The target is a methylase from Actinomycetes, possibly a single domain of the full protein. The site lies mainly on the loops, strand and short helices near its C-terminus, where nonpolar side chains sit alongside polar and charged ones.

Target sequence: MRPGPASSSRPLGAITRGTTGHNRLRRSDRWLVHSSRVRTALQAAADPLVVDLGYGALPVTTLELAIRLRQVRVDVRVLGLEIDPQRVRAGQAAATAGVEFALGGFELGGHRPVLVRAFNVLRQYPVEEVPGAWAVMQRSLAPGGLIVDGTCDELGRRCCWVLLDASSALSLTLACDPFAIERPSDLAERLPKVLIHHNVAGQPIHTLLRAADRAWASVAGHGVFGPRVRWRAMVELLVADGFPLTAPRRSVRDGVLTVPWSFVAPVG

The binder is a nanobody of 116 residues, numbered sequentially rather than by an antibody scheme.

Starting sequence: QLQLVESGGGLVQAGGSLRLSCTASGSTYDMGWFRQGPGKEREFVAYIVSRDGFTYYADSVKGRFTISRDNAKNTLYLQMNSLKSEDTAVYYCAAAVSSWTGKFVWGKGTRVTVSS

Backbone model:
């Protein structure tokens, strides 16, 4: 895995498992479309270039991303980047207007996108390498650019992602199909690499997840209206308990909550 | 040691306005306002992310309260309009002490009383 001396012409990163499928990333796509930060970045960009980094064996989620982001900015261009030449060739066979595929890694193929989506990429790296990978991507962003570093299960029913700008982490989002969980802490298995080993007593992410489990238990009666209603009731209770959260009110399909990074960042 | 000092609390009639201030003695990251009403647990009011000014509001104050920050003065503000008796509480300022740690420093609070 350790490459030889660094070269500016060589993509940075290692080949991932590459698992993908239709609608796997639909929850993050819906969040991106409705996020005020993402909407502002796309709408203000001189060049609305979006990179889908590490799209895997099939280009389907890259194509789906492009379709959804056009709801925000009609001339968005999406570039799928992969380090595996066979995956690049498969993507290029599926290229269409506004969606292209090329070789590239964390250096983003030398491009300067306003948005990077990197799902299920950094989870496969040692935790100590993640800040370096973030820094490489951050240096390549267009002005006002954002990065999504996310993890989800195979069907996209349990998801987490960090939103970053050019120099810092801004927020953590937890997202799920509420029918696919018994309790909110089930999402801990999909925490980003930087947080997954910090879900222990004394750490802020653990405090959030335990509070979410308690809130979820205390609103069990809302379950008679379905787990989506129960999720919303849980979020309302967490806000009342002093967590600064946002969640979409108009869509009840997804169980989503977003917290500022400072409320979940590791201590020590 | 980072210290936060709140000011601007007082007695105001329902429908009135107040502006709270919180001055930090040193560098801070994200900051926010929390409040504790009589016999209640402390609750979130408003929060501002240092890097880009992104804000979070409790549903009960959305549209009535505005959080803002003057980085040159190391001062956080809460503009409270259309005050209701339910807004009666001690208001606390909180600040994150770094971008990488989840540690917060809290002020001692300033009392707001809204009379009918």

All structures and binding outcomes described here are computed predictions, not measurements.

## Design 1: D30F, Y47F and T101L

Binder residues D30 and Y47 both hydrogen-bond to target S262, and Y47 also rests against target P260 and F263. Binder T101 only grazes the site. With all three swapped, the predicted grip on the target loosens sharply.

No reliable pose emerges. Neither phenylalanine can keep the hydrogen bond to S262, a plausible cause, although the swaps cannot be judged separately.

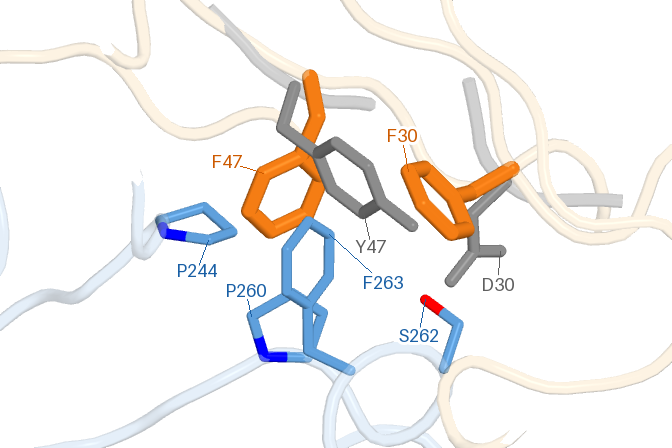
Y47F and D30F overlaid on the earlier pose near target P260, S262 and F263, with old side chains gray, new ones orange and target residues blue. Throughout, dashed lines are the polar contacts of just the one model drawn; only those that persist from model to model count as bonds in the text.

## Design 2: R51S, F54G and W100Y

In the starting binder, R51 forms a salt bridge with target D165 and a hydrogen bond with target S167. Its F54 and W100 lie against target R37 and W134, respectively. The triple variant is predicted to engage the target far less strongly than the start does.

Its position on the target is uncertain. Shrinking three side chains together probably removes too much contact, but no single swap can be blamed.

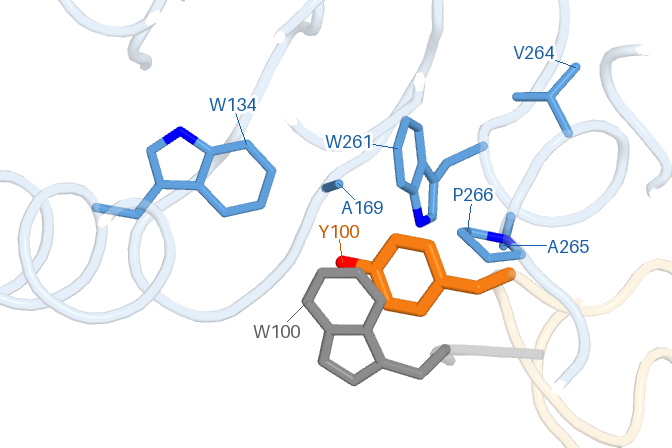
W100Y overlaid on the earlier pose, near target W134, A169 and W261.

## Design 3: D30L

Leucine replaces binder D30, a hydrogen-bond partner of target S262. With D30L, the modelled hold on the target loosens greatly.

The complex has no dependable geometry. Leucine is close to aspartate in size but cannot accept a hydrogen bond, which suggests that polarity matters here, as design 1 also hints.

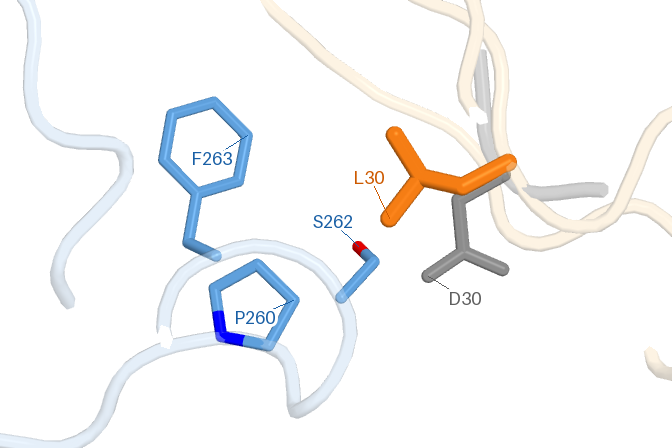
D30L overlaid on the earlier pose, beside target P260, S262 and F263.

## Design 4: V49L

Binder V49, which brushes target R37, L170 and P260, grows by one carbon. The computed grip of the V49L variant is much looser.

No convincing pose results, and valine's light contacts do not explain so large a loss. Leucine may crowd the interface or disturb the binder's own loop.

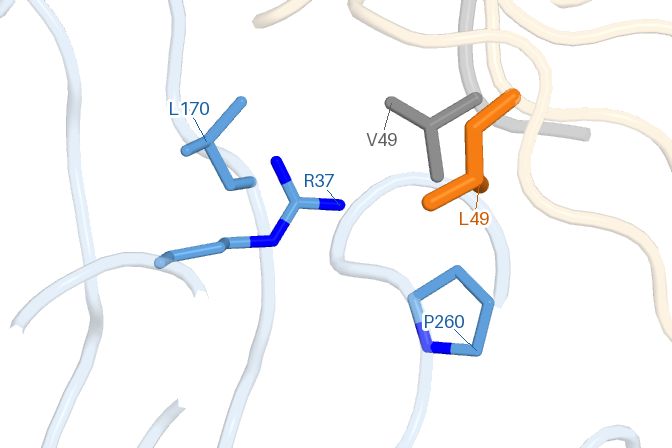
V49L among target R37, L170 and P260.

## Design 5: T101I

Isoleucine replaces binder T101, which skims target S262, A265, P266 and V267. This variant is expected to engage the target about as strongly as the start, which remains the best design so far.

The new side chain likewise only skims the target's tail, from A265 to G268. The threonine hydroxyl apparently contributes little.

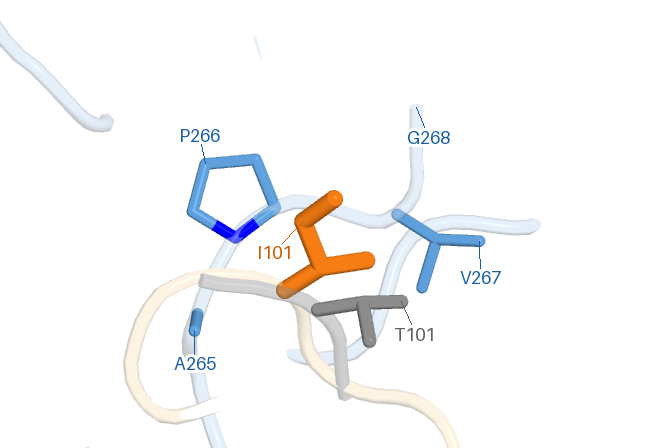
T101I beside target A265, P266, V267 and G268.

## Design 6: F54W

Binder F54, lying against target R37, becomes tryptophan. With F54W, the predicted hold weakens severely.

The binder cannot be placed with confidence. Aromatic rings generally pair well with arginine, so the difficulty may be the bulk of the double ring.

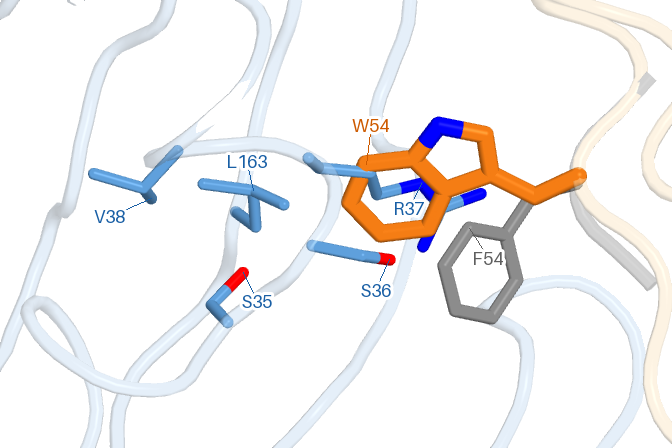
F54W overlaid on the earlier pose, near target S36, R37 and L163.

## Design 7: V49A, F54Y and W100Y

These swaps trim the binder's lightly engaged V49, add a hydroxyl to its ring against target R37, and shrink its ring against target W134. The modelled grip loosens drastically.

Without a trustworthy pose, the cause stays open. A need for valine at binder position 49 would fit both this result and design 4.

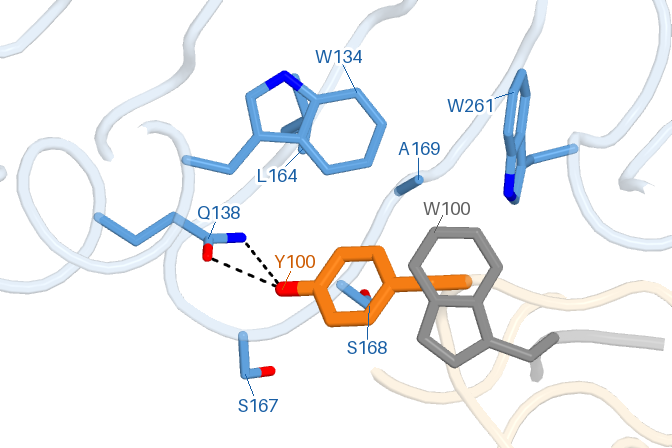
W100Y near target W134, S168 and A169.

## Design 8: G102S

Binder G102, whose backbone hydrogen-bonds to that of target A265, gains a small polar side chain. The G102S variant is predicted to engage the target more strongly than the start does, and becomes the best design so far.

Serine nestles against target P204 and A265 and hydrogen-bonds to the backbone of target S262. It probably fills space that glycine leaves empty. The gain comes even though binder D59 now approaches the similarly charged target E236.

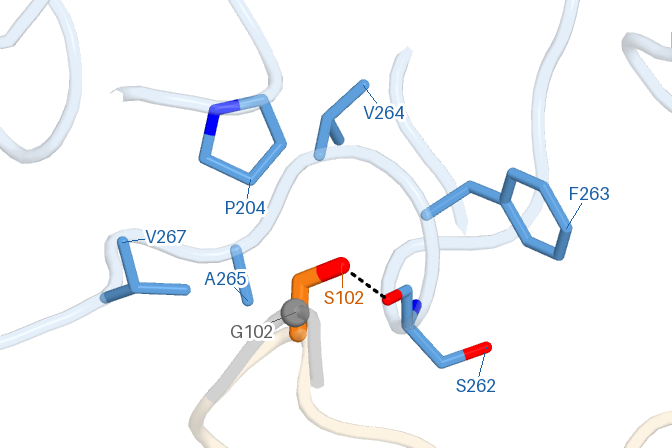
G102S among target P204, S262 and A265.

## Design 9: F104T

With S102 carried forward, threonine replaces binder F104, which presses on target S262 and F263. The computed hold loosens greatly.

No clear binding arrangement remains. A short, polar side chain presumably cannot cover the surface that the ring covers.

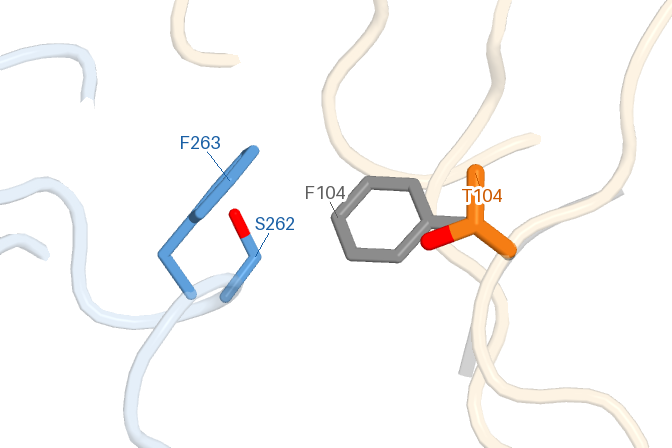
F104T overlaid on the earlier pose, beside target S262 and F263.

## Design 10: R51G

This swap removes the binder side chain that pairs with target D165, hydrogen-bonds to S167 and leans on L170. The predicted grip of the R51G variant tightens, so G51 joins S102 in the best design so far.

Glycine scarcely reaches target D165, S168 and L170, but binder D52 now settles against L170. Added backbone freedom may let the loop adjust, and an exposed salt bridge often yields little net energy.

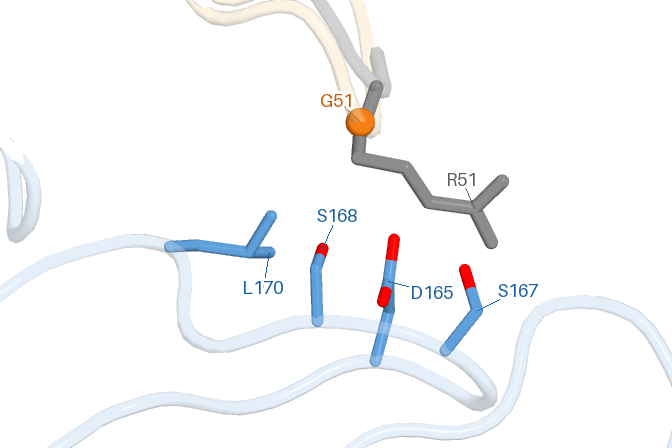
R51G near target D165, S167, S168 and L170.

## Design 11: Y47V, Y56F and A96T

Binder Y47 contacts target P244, P260 and F263 and hydrogen-bonds to target S262, which binder A96 just brushes. Binder Y56 spreads over target P244, L245, T246, V259 and P260. The triple variant is expected to engage the target far less strongly than the best design so far.

Its pose is unresolved. Loss of the Y47 ring and hydroxyl is a reasonable suspect, though the other swaps may contribute.

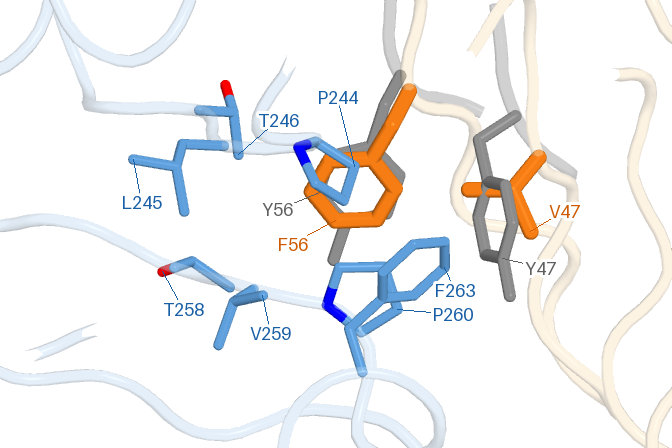
Y56F and Y47V near target P244, T246, P260 and F263.

## Design 12: G51S, A96P and S102R

Binder G51 and A96 make only glancing contacts, whereas S102 fits against target P204 and A265 and bonds to the S262 backbone. With these swaps, the modelled hold loosens steeply.

No credible pose is found. Arginine may be too large for the space serine occupies, and proline may distort the binder's backbone, but their effects are not separated.

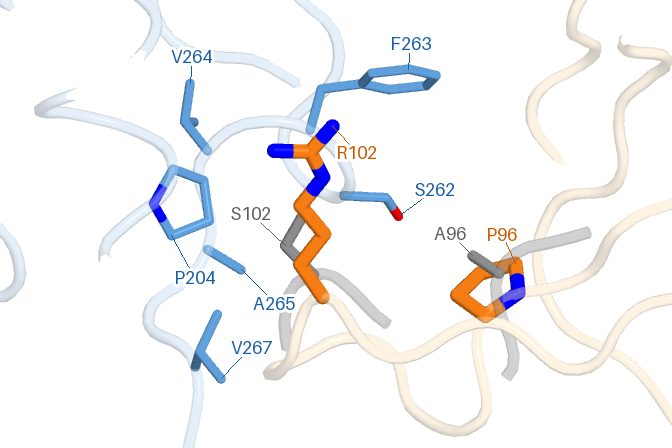
S102R and A96P near target P204, S262 and A265.

## Design 13: G51R, F54Y and W100Q

Arginine returns in place of the binder's scarcely engaged G51. Binder F54, against target R37, becomes tyrosine, and binder W100, against target W134, S168 and A169, becomes glutamine. The computed grip tightens, and all three swaps are carried forward.

R51 regains its contacts with target D165, S167 and L170, while binder D52 leaves L170. Y54 stays against target R37, and Q100 lightly touches target A265 and P266. Binder S102 gains a backbone hydrogen bond with A265. Removing the tryptophan may let that loop sit better, but no swap can take the credit alone.

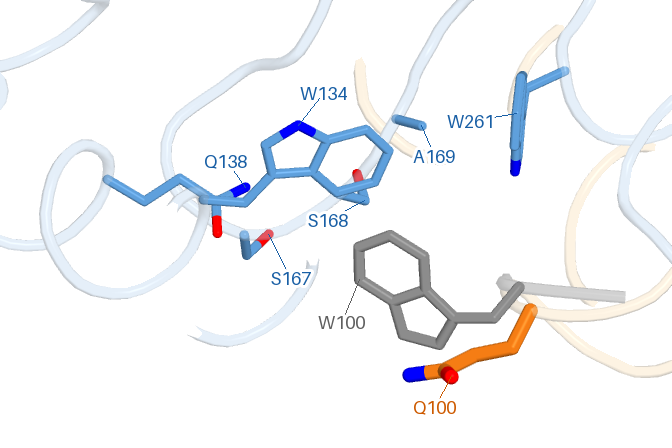
W100Q shown with target W134, S168 and A169.

## Design 14: F104Y

A hydroxyl is added to binder F104, the ring against target S262 and F263. The F104Y variant is predicted to engage the target much less strongly than the best design so far.

It has no well-defined pose. The hydroxyl may clash or be buried without a partner. Together with F104T, this suggests a close fit for phenylalanine.

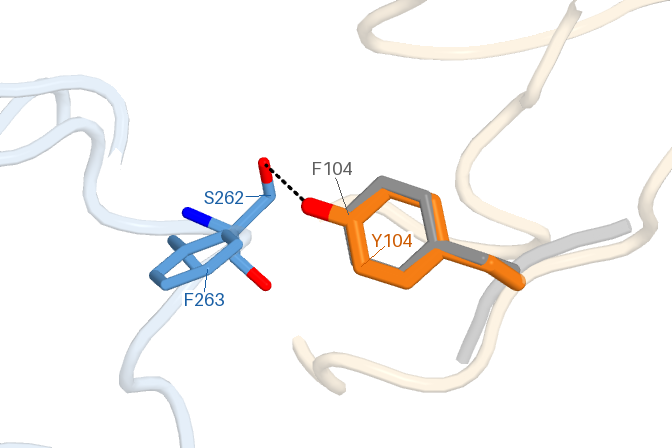
F104Y beside target S262 and F263.

## What this target wants from a binder

Design 13 is the best overall, with predicted binding far better than that of the start. It differs from the start by F54Y, W100Q and G102S.

Final sequence: QLQLVESGGGLVQAGGSLRLSCTASGSTYDMGWFRQGPGKEREFVAYIVSRDGYTYYADSVKGRFTISRDNAKNTLYLQMNSLKSEDTAVYYCAAAVSSQTSKFVWGKGTRVTVSS

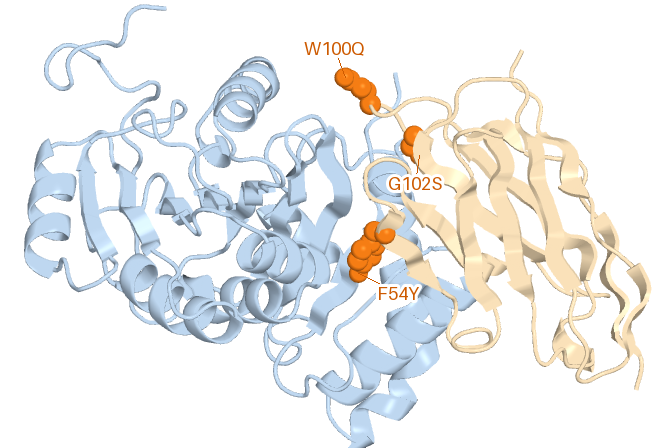
The whole final complex, with the target pale blue, the binder pale orange and side chains that differ from the start as orange spheres.

The predictions favor aromatic cover over the target's nonpolar patch: binder F34, Y47 and F104 on target F263, and binder F44 and Y56 around target P244. They also favor hydrogen bonds to target S262 from binder D30, Y47 and a small polar residue, serine, at 102. Single swaps support the choices at 30, 102 and 104, while the others rest mainly on modelled contacts.

Beside target R37, the favored binders carry an acidic D52 and phenylalanine or tyrosine at 54. Other binder positions look more forgiving: 51 takes arginine or glycine, 101 takes threonine or isoleucine, and 100 need not be aromatic, at least in the final combination.

The predictions argue against leucine at binder positions 30 and 49, tryptophan at 54, and threonine or tyrosine at 104.